Editing a minibinder against a Saccharospirillum HPt domain

The target is an HPt (histidine phosphotransfer) domain-containing protein from Saccharospirillum. Its site is a helical surface where leucines lie among acidic, basic and neutral polar side chains.

Target sequence: MSEQNPEPSDHLDEATLNELEALLEDDFVDLVETFLKDAQVRYDELAQTVKSTVAEDIRRAAHSFKGSSLNVGATRLAALCRELEDHAREGRIVYAKELLENIHHEMTVVDTLFRQRYL

The binder has 64 residues, with two helices joined by a long loop.

Starting binder sequence: SKKIKEELIKVIDDMADKAFDDDDYDPNETPEEYKSKVTEHNAKFIEKLKEALEEAEELEEEEQ

Each round edits the reference, meaning the best design so far, and is compared with it. Every structure, gain, loss and tie described here is a computational estimate, not a measurement.

1. Does glycine in place of Tyr25 render the binder less effective? No, it is predicted to be about equally effective. In the binder's loop, tyrosine rests against target Asp86, Arg89 and Glu90 and hydrogen-bonds to Glu90. Glycine only grazes Arg89, so those contacts seem dispensable. The starting design remains the reference.

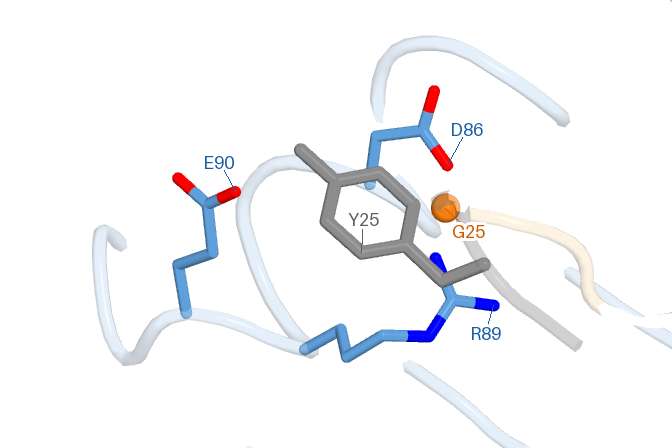
Glycine in place of Tyr25 near target Asp86, Arg89 and Glu90, with the old side chain gray, the new residue orange and target residues blue. The close-ups each come from a single predicted structure, whose polar contacts are dashed; the discussion ignores those that don't recur across predictions.

2. With glycine in place of Tyr25 and glutamine in place of His41, would binding suffer? No, it is expected to hold steady. Glycine again sheds the tyrosine's contacts. In the second helix, glutamine gives up histidine's packing against target Leu70 but keeps a hydrogen bond to target Asn71, as an amide readily can. Neither edit is kept.

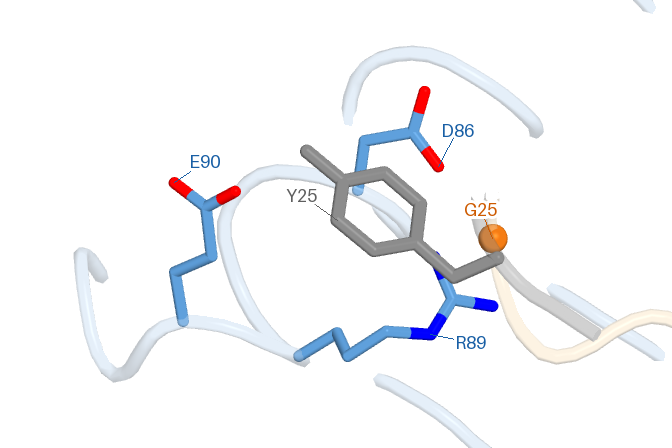
Glycine in place of Tyr25, beside target Asp86, Arg89 and Glu90.

3. Do leucine in place of Ile4 and phenylalanine in place of His41 make a weaker binder? No, predicted binding is essentially unchanged. In the first helix, leucine meets target Asp27 as isoleucine does. Phenylalanine loses the hydrogen bond to target Asn71 but lies against Gly67, Leu70 and Asn71, so packing may compensate. The reference stands.

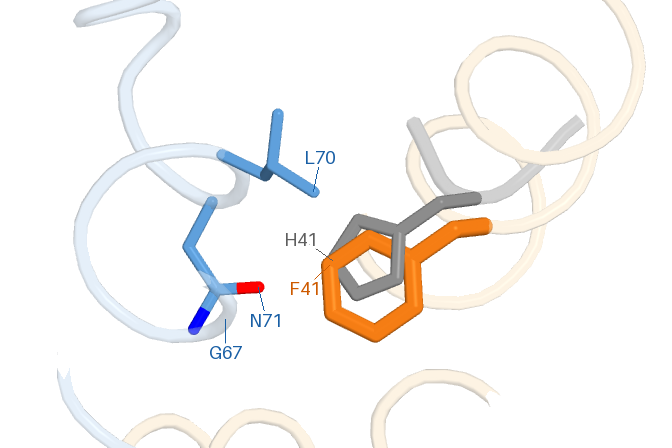
Phenylalanine in place of His41, with target Gly67, Leu70 and Asn71.

4. Do leucine in place of Ile4 and glutamate in place of Asp22 render the binder less effective? No, it is modelled as about equally effective. Leucine preserves the contact with target Asp27, and neither acid at loop position 22 touches the target steadily. These conservative edits are left behind.

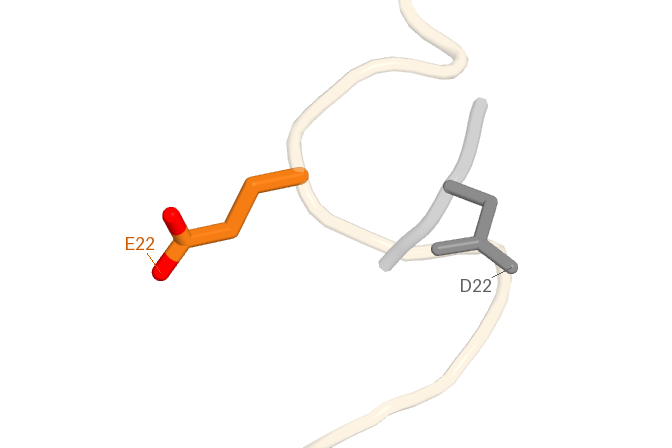
Glutamate in place of Asp22, with the old binder laid onto the new pose and no target residue close enough to draw.

5. With glutamine in place of both Glu29 and Asn42, would binding suffer? No, predicted binding improves. At loop position 29, a salt bridge to target Arg82 becomes a hydrogen bond. In the second helix, Gln42 keeps the hydrogen bond to target Thr16, packs against it, and also bonds to the backbone of target Leu70. Its extra reach may help, though neither edit is tested alone, and binder Asp22 also gains a salt bridge to target Arg89. Both edits enter the reference.

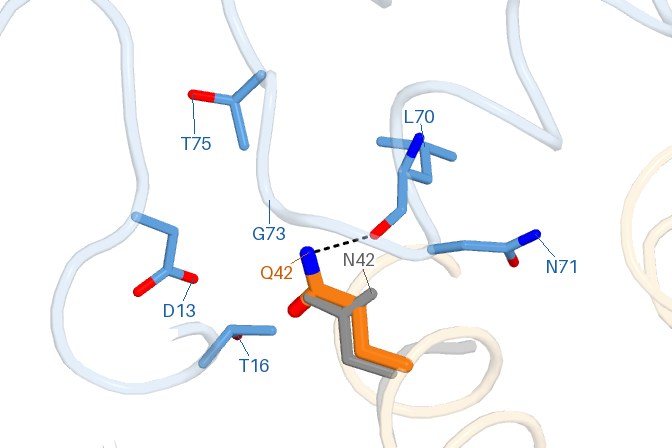
Glutamine in place of Asn42, with target residues including Thr16, Leu70 and Asn71.

6. Do phenylalanine in place of Leu8 and glutamine in place of Ile9 make a weaker binder? No, a stronger one is predicted. Both sit in the first helix. Leucine touches target Asp30 and Leu31, while the larger ring also reaches Leu24, Asp27 and Thr34. Isoleucine only brushes target Thr34, whereas glutamine packs there and hydrogen-bonds to target Asp38. Either gain might outweigh the hydrogen bonds lost to target Ser64 and Asn71. Both edits are kept.

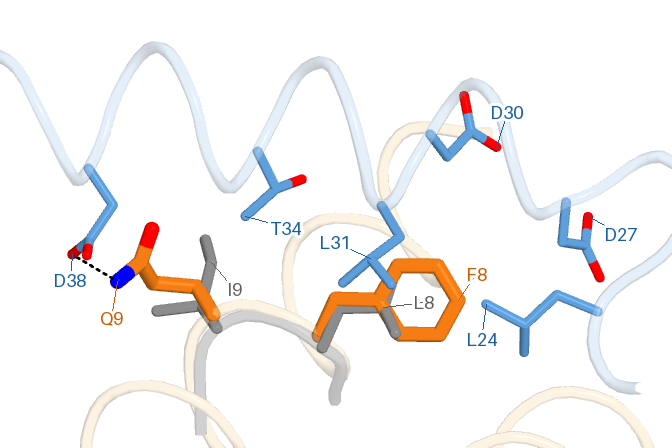
Phenylalanine in place of Leu8 and glutamine in place of Ile9, with target Leu24, Asp27, Asp30, Leu31, Thr34 and Asp38.

7. Do valine in place of Phe8 and leucine in place of Ala16 render the binder less effective? Yes, far less effective in the prediction. Of the ring's partners, valine retains only target Leu24. Alanine, in the first helix, sits lightly by target Arg42 and Ser64; leucine meets target Thr34 and makes a backbone hydrogen bond to Arg42. The whole binder shifts, perhaps from lost packing at position 8, added bulk at 16, or both. The edits are dropped.

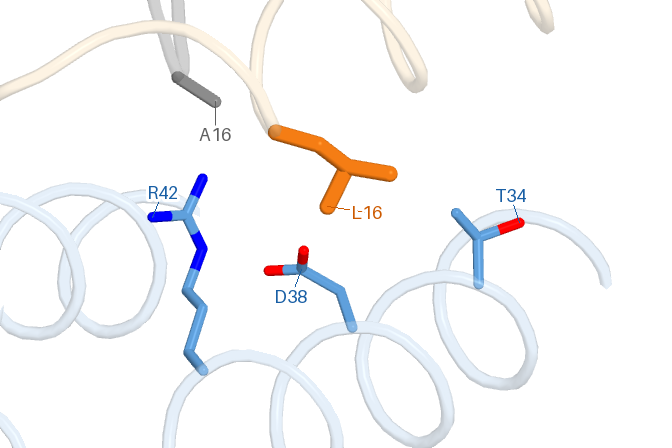
Leucine in place of Ala16 near target Thr34, Asp38 and Arg42, with the old binder laid onto the new pose.

8. With leucine in place of Ala19 and methionine in place of Phe20, would binding suffer? No, computed binding holds about steady. Packing and a backbone hydrogen bond to target His63 pass from loop position 19 to position 20, where phenylalanine had hardly touched it. The exchange appears to balance, and the reference stays.

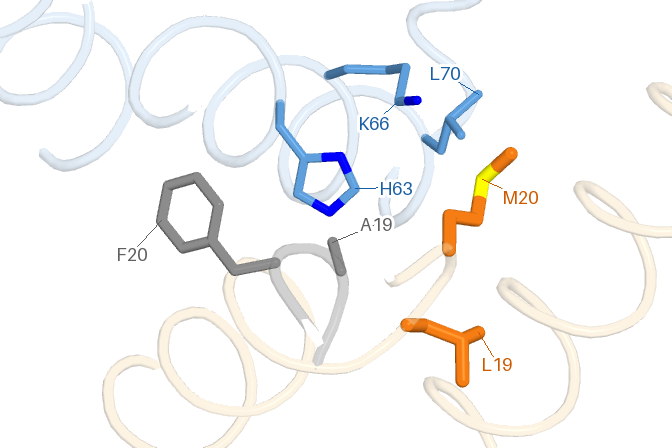
Leucine in place of Ala19 and methionine in place of Phe20 near target His63, Lys66 and Leu70, with the old binder laid onto the new pose.

9. Do arginine in place of Ile46 and valine in place of Leu53 make a weaker binder? No, the modelled binder is stronger. Both lie in the second helix. Isoleucine rests on target Glu19; arginine forms a salt bridge with it and also packs along target Leu20 and Leu23. Valine gives up leucine's packing on target Leu23 and Leu24. Arginine's long, charged side chain plausibly suits an acid flanked by leucines, although its effect is not isolated. Both edits carry forward.

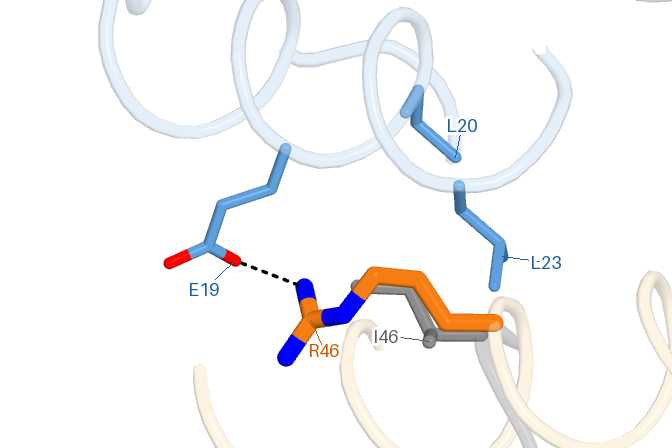
Arginine in place of Ile46, with target Glu19, Leu20 and Leu23.

10. Does proline in place of Phe20 render the binder less effective? No, it is predicted to be more effective. Packing against target Lys66 and Leu70 gives way to a backbone hydrogen bond to Lys66. Binder Asp21 gains a salt bridge to target Arg82 and a backbone hydrogen bond to Arg89, while binder Gln29 and Gln42 lose their bonds to target Arg82 and Thr16. Proline restricts the backbone and may settle the loop into a better-fitting shape. It joins the reference.

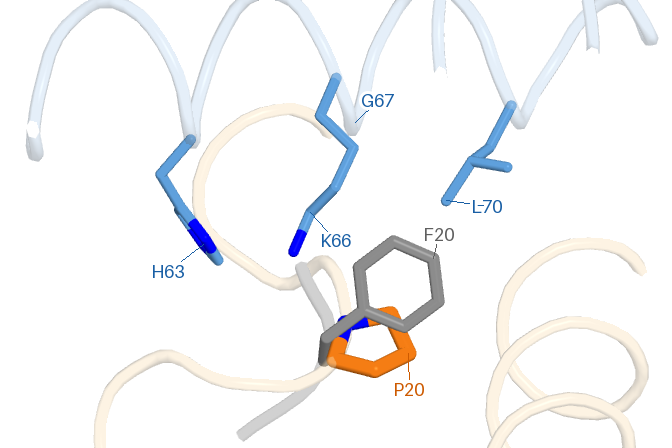
Proline in place of Phe20, with target His63, Lys66, Gly67 and Leu70.

11. With tryptophan in place of Tyr34, would binding suffer? No, it is expected to stay about level. This second-helix tyrosine leans on target Arg82, and the larger tryptophan adds target Lys66 and Leu70. The contacts do not explain why broader packing brings no clear gain. Tyrosine stays.

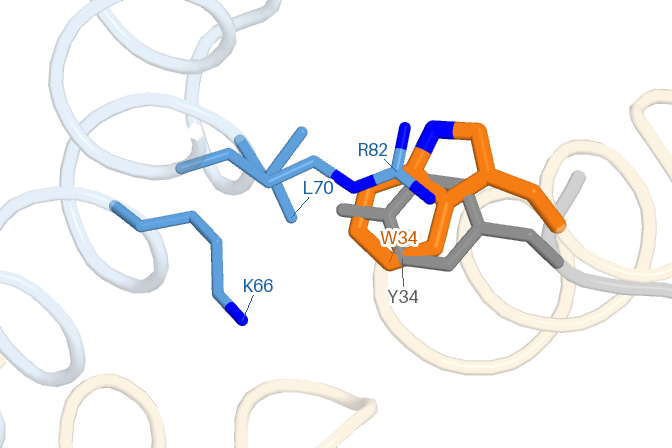
Tryptophan in place of Tyr34, with target Lys66, Leu70 and Arg82.

12. Do serine in place of Asp21 and isoleucine in place of Asp23 make a weaker binder? Yes, predicted binding is weaker. Serine trades the links to target Arg82 and Arg89 for a hydrogen bond to target Glu85. Position 23, previously without a steady partner, now touches target Arg59, while binder Asp22 loses its salt bridge to that arginine. Removing loop acids probably suits this basic patch poorly. Neither edit is kept.

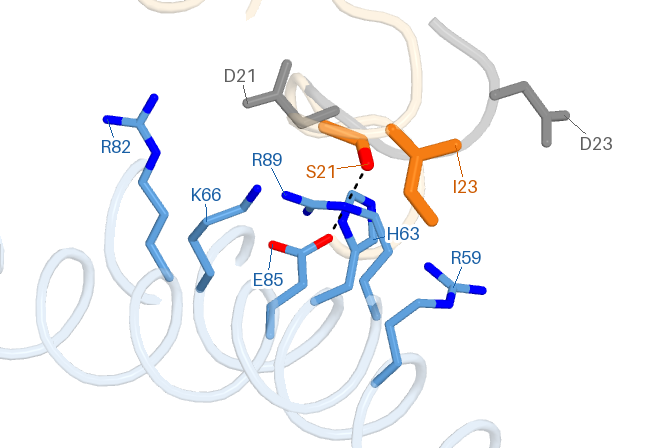
Serine in place of Asp21 and isoleucine in place of Asp23, with target residues including Arg59, Arg82, Glu85 and Arg89.

13. Do lysine in place of Ile4 and serine in place of Asp22 render the binder less effective? No, it is computed to be about equally effective. Lysine keeps the packing on target Asp27 and Asp30 and adds a salt bridge to Asp27. Serine loses the salt bridge to target Arg59 and most contact with His63. Gain and loss may cancel, and the reference is unchanged.

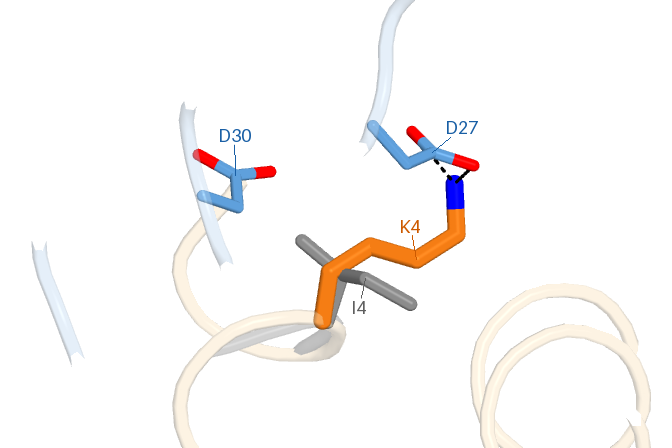
Lysine in place of Ile4, with target Asp27 and Asp30.

14. With histidine in place of Ile12 and isoleucine in place of His41, would binding suffer? Yes, it is predicted to suffer. In the first helix, Ile12 touches target Thr34; histidine instead meets target Phe35, Asp38, Ser68 and Asn71, hydrogen-bonding to Asp38 and Asn71. Binder position 41 loses its bond to target Asn71 and has no steady contact left. That loss, or the cost of burying a polar ring, could be responsible. Both edits are discarded.

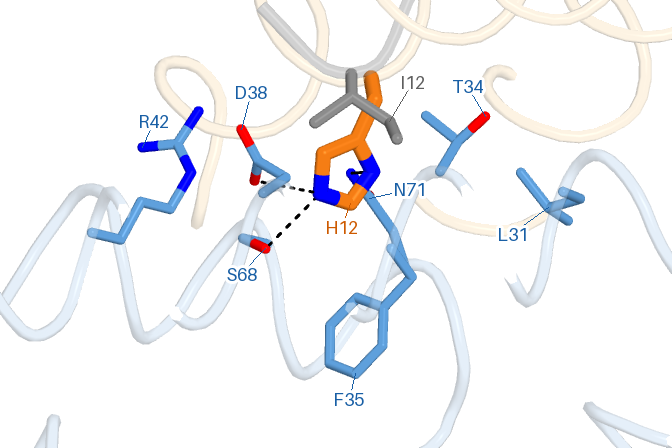
Histidine in place of Ile12, with target residues including Thr34, Phe35, Asp38, Ser68 and Asn71.

15. Does serine in place of Asp22, on its own, make a weaker binder? Yes, modelled binding is weaker. Aspartate's salt bridge to target Arg59 and packing on His63 give way to glancing contacts, and binder Asp21 loses target Arg82 and Arg89 and ends up near the like-charged Glu85. This suggests that Asp22 helps position the loop, and that Lys4 may offset its removal in round 13. Aspartate stays.

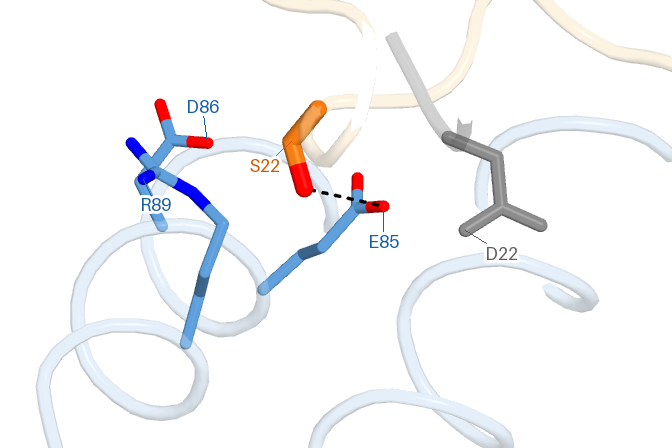
Serine in place of Asp22 near target Glu85, Asp86 and Arg89, with the old binder laid onto the new pose.

16. Do methionine in place of Gln9 and leucine in place of Ala16 render the binder less effective? Yes, it is predicted to be far less effective. Methionine loses the hydrogen bond to target Asp38 and scarcely reaches Thr34. Leucine loses alanine's fit against target Ser64 and Ser68, and the salt bridge from binder Asp13 to target Arg42 disappears. As in round 7, crowding at position 16 is a likely cause, though leucine is never tested alone there. The reference stands.

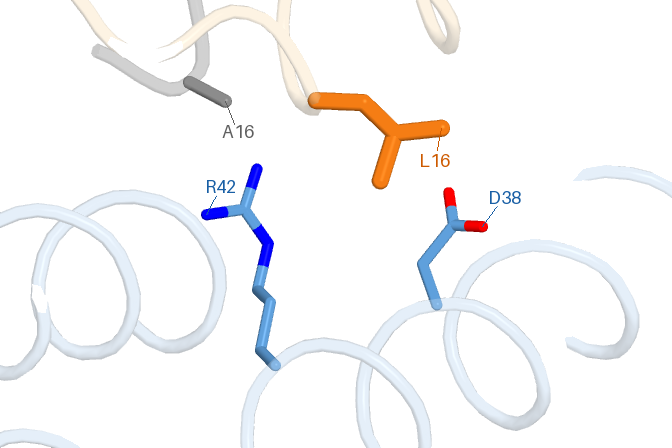
Leucine in place of Ala16 near target Asp38 and Arg42, with the old binder laid onto the new pose.

17. Do leucine in place of Ala19 and glycine in place of Gln42 make a weaker binder? Yes, a weaker one is predicted. Where alanine only skims the surface, leucine packs against target Lys66, Gly67 and Leu70 and makes a backbone hydrogen bond to His63, but binder Pro20 loses its bond to target Lys66. Glycine removes the hydrogen bond to the backbone of target Leu70 and may loosen the binder's helix. Either edit could contribute, and neither is kept.

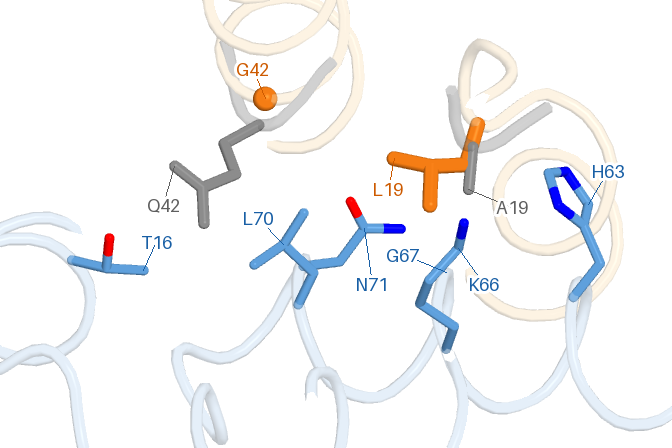
Leucine in place of Ala19 and glycine in place of Gln42, with target Thr16, His63, Lys66, Gly67, Leu70 and Asn71.

The best design is the reference from round 10, which adds Phe8, Gln9, Pro20, Gln29, Gln42, Arg46 and Val53 to the starting scaffold. It is predicted to be far better than the start, and its interface is modelled with confidence.

Final binder sequence: SKKIKEEFQKVIDDMADKAPDDDDYDPNQTPEEYKSKVTEHQAKFREKLKEAVEEAEELEEEEQ

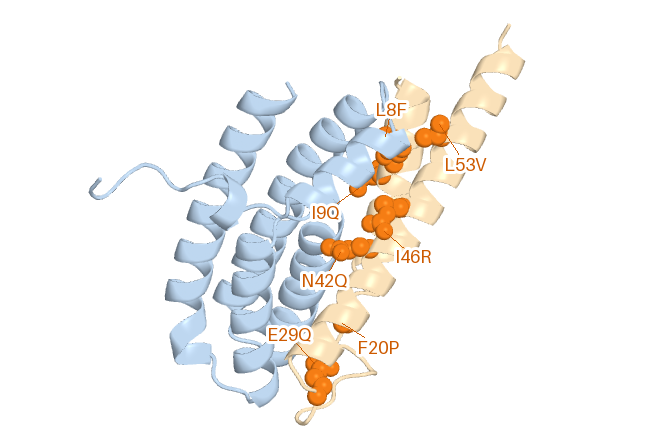
The final complex, with the target pale blue, the binder pale orange and side chains that differ from the start as orange spheres.

In the binder's first helix, the predictions favor a large aromatic at position 8 against target Leu24 and Leu31, a hydrogen-bond donor at 9 for target Asp38, and a small residue at 16 beside target Ser64 and Ser68. In the loop, they favor proline at 20 and acids at 21 and 22, facing target Arg82 and Arg59. In the second helix, they favor a residue at 41 that reaches target Asn71, glutamine at 42 for the backbone of target Leu70, and arginine at 46 for target Glu19, while the unedited Phe45 and Leu49 cover target leucines.

Many of these preferences rest on paired edits. With that caution, the predictions argue against bulk at binder position 16, shrinking 8 or 42, removing the loop's acids, or combining histidine at 12 with isoleucine at 41. Extra contacts alone do not guarantee a better prediction.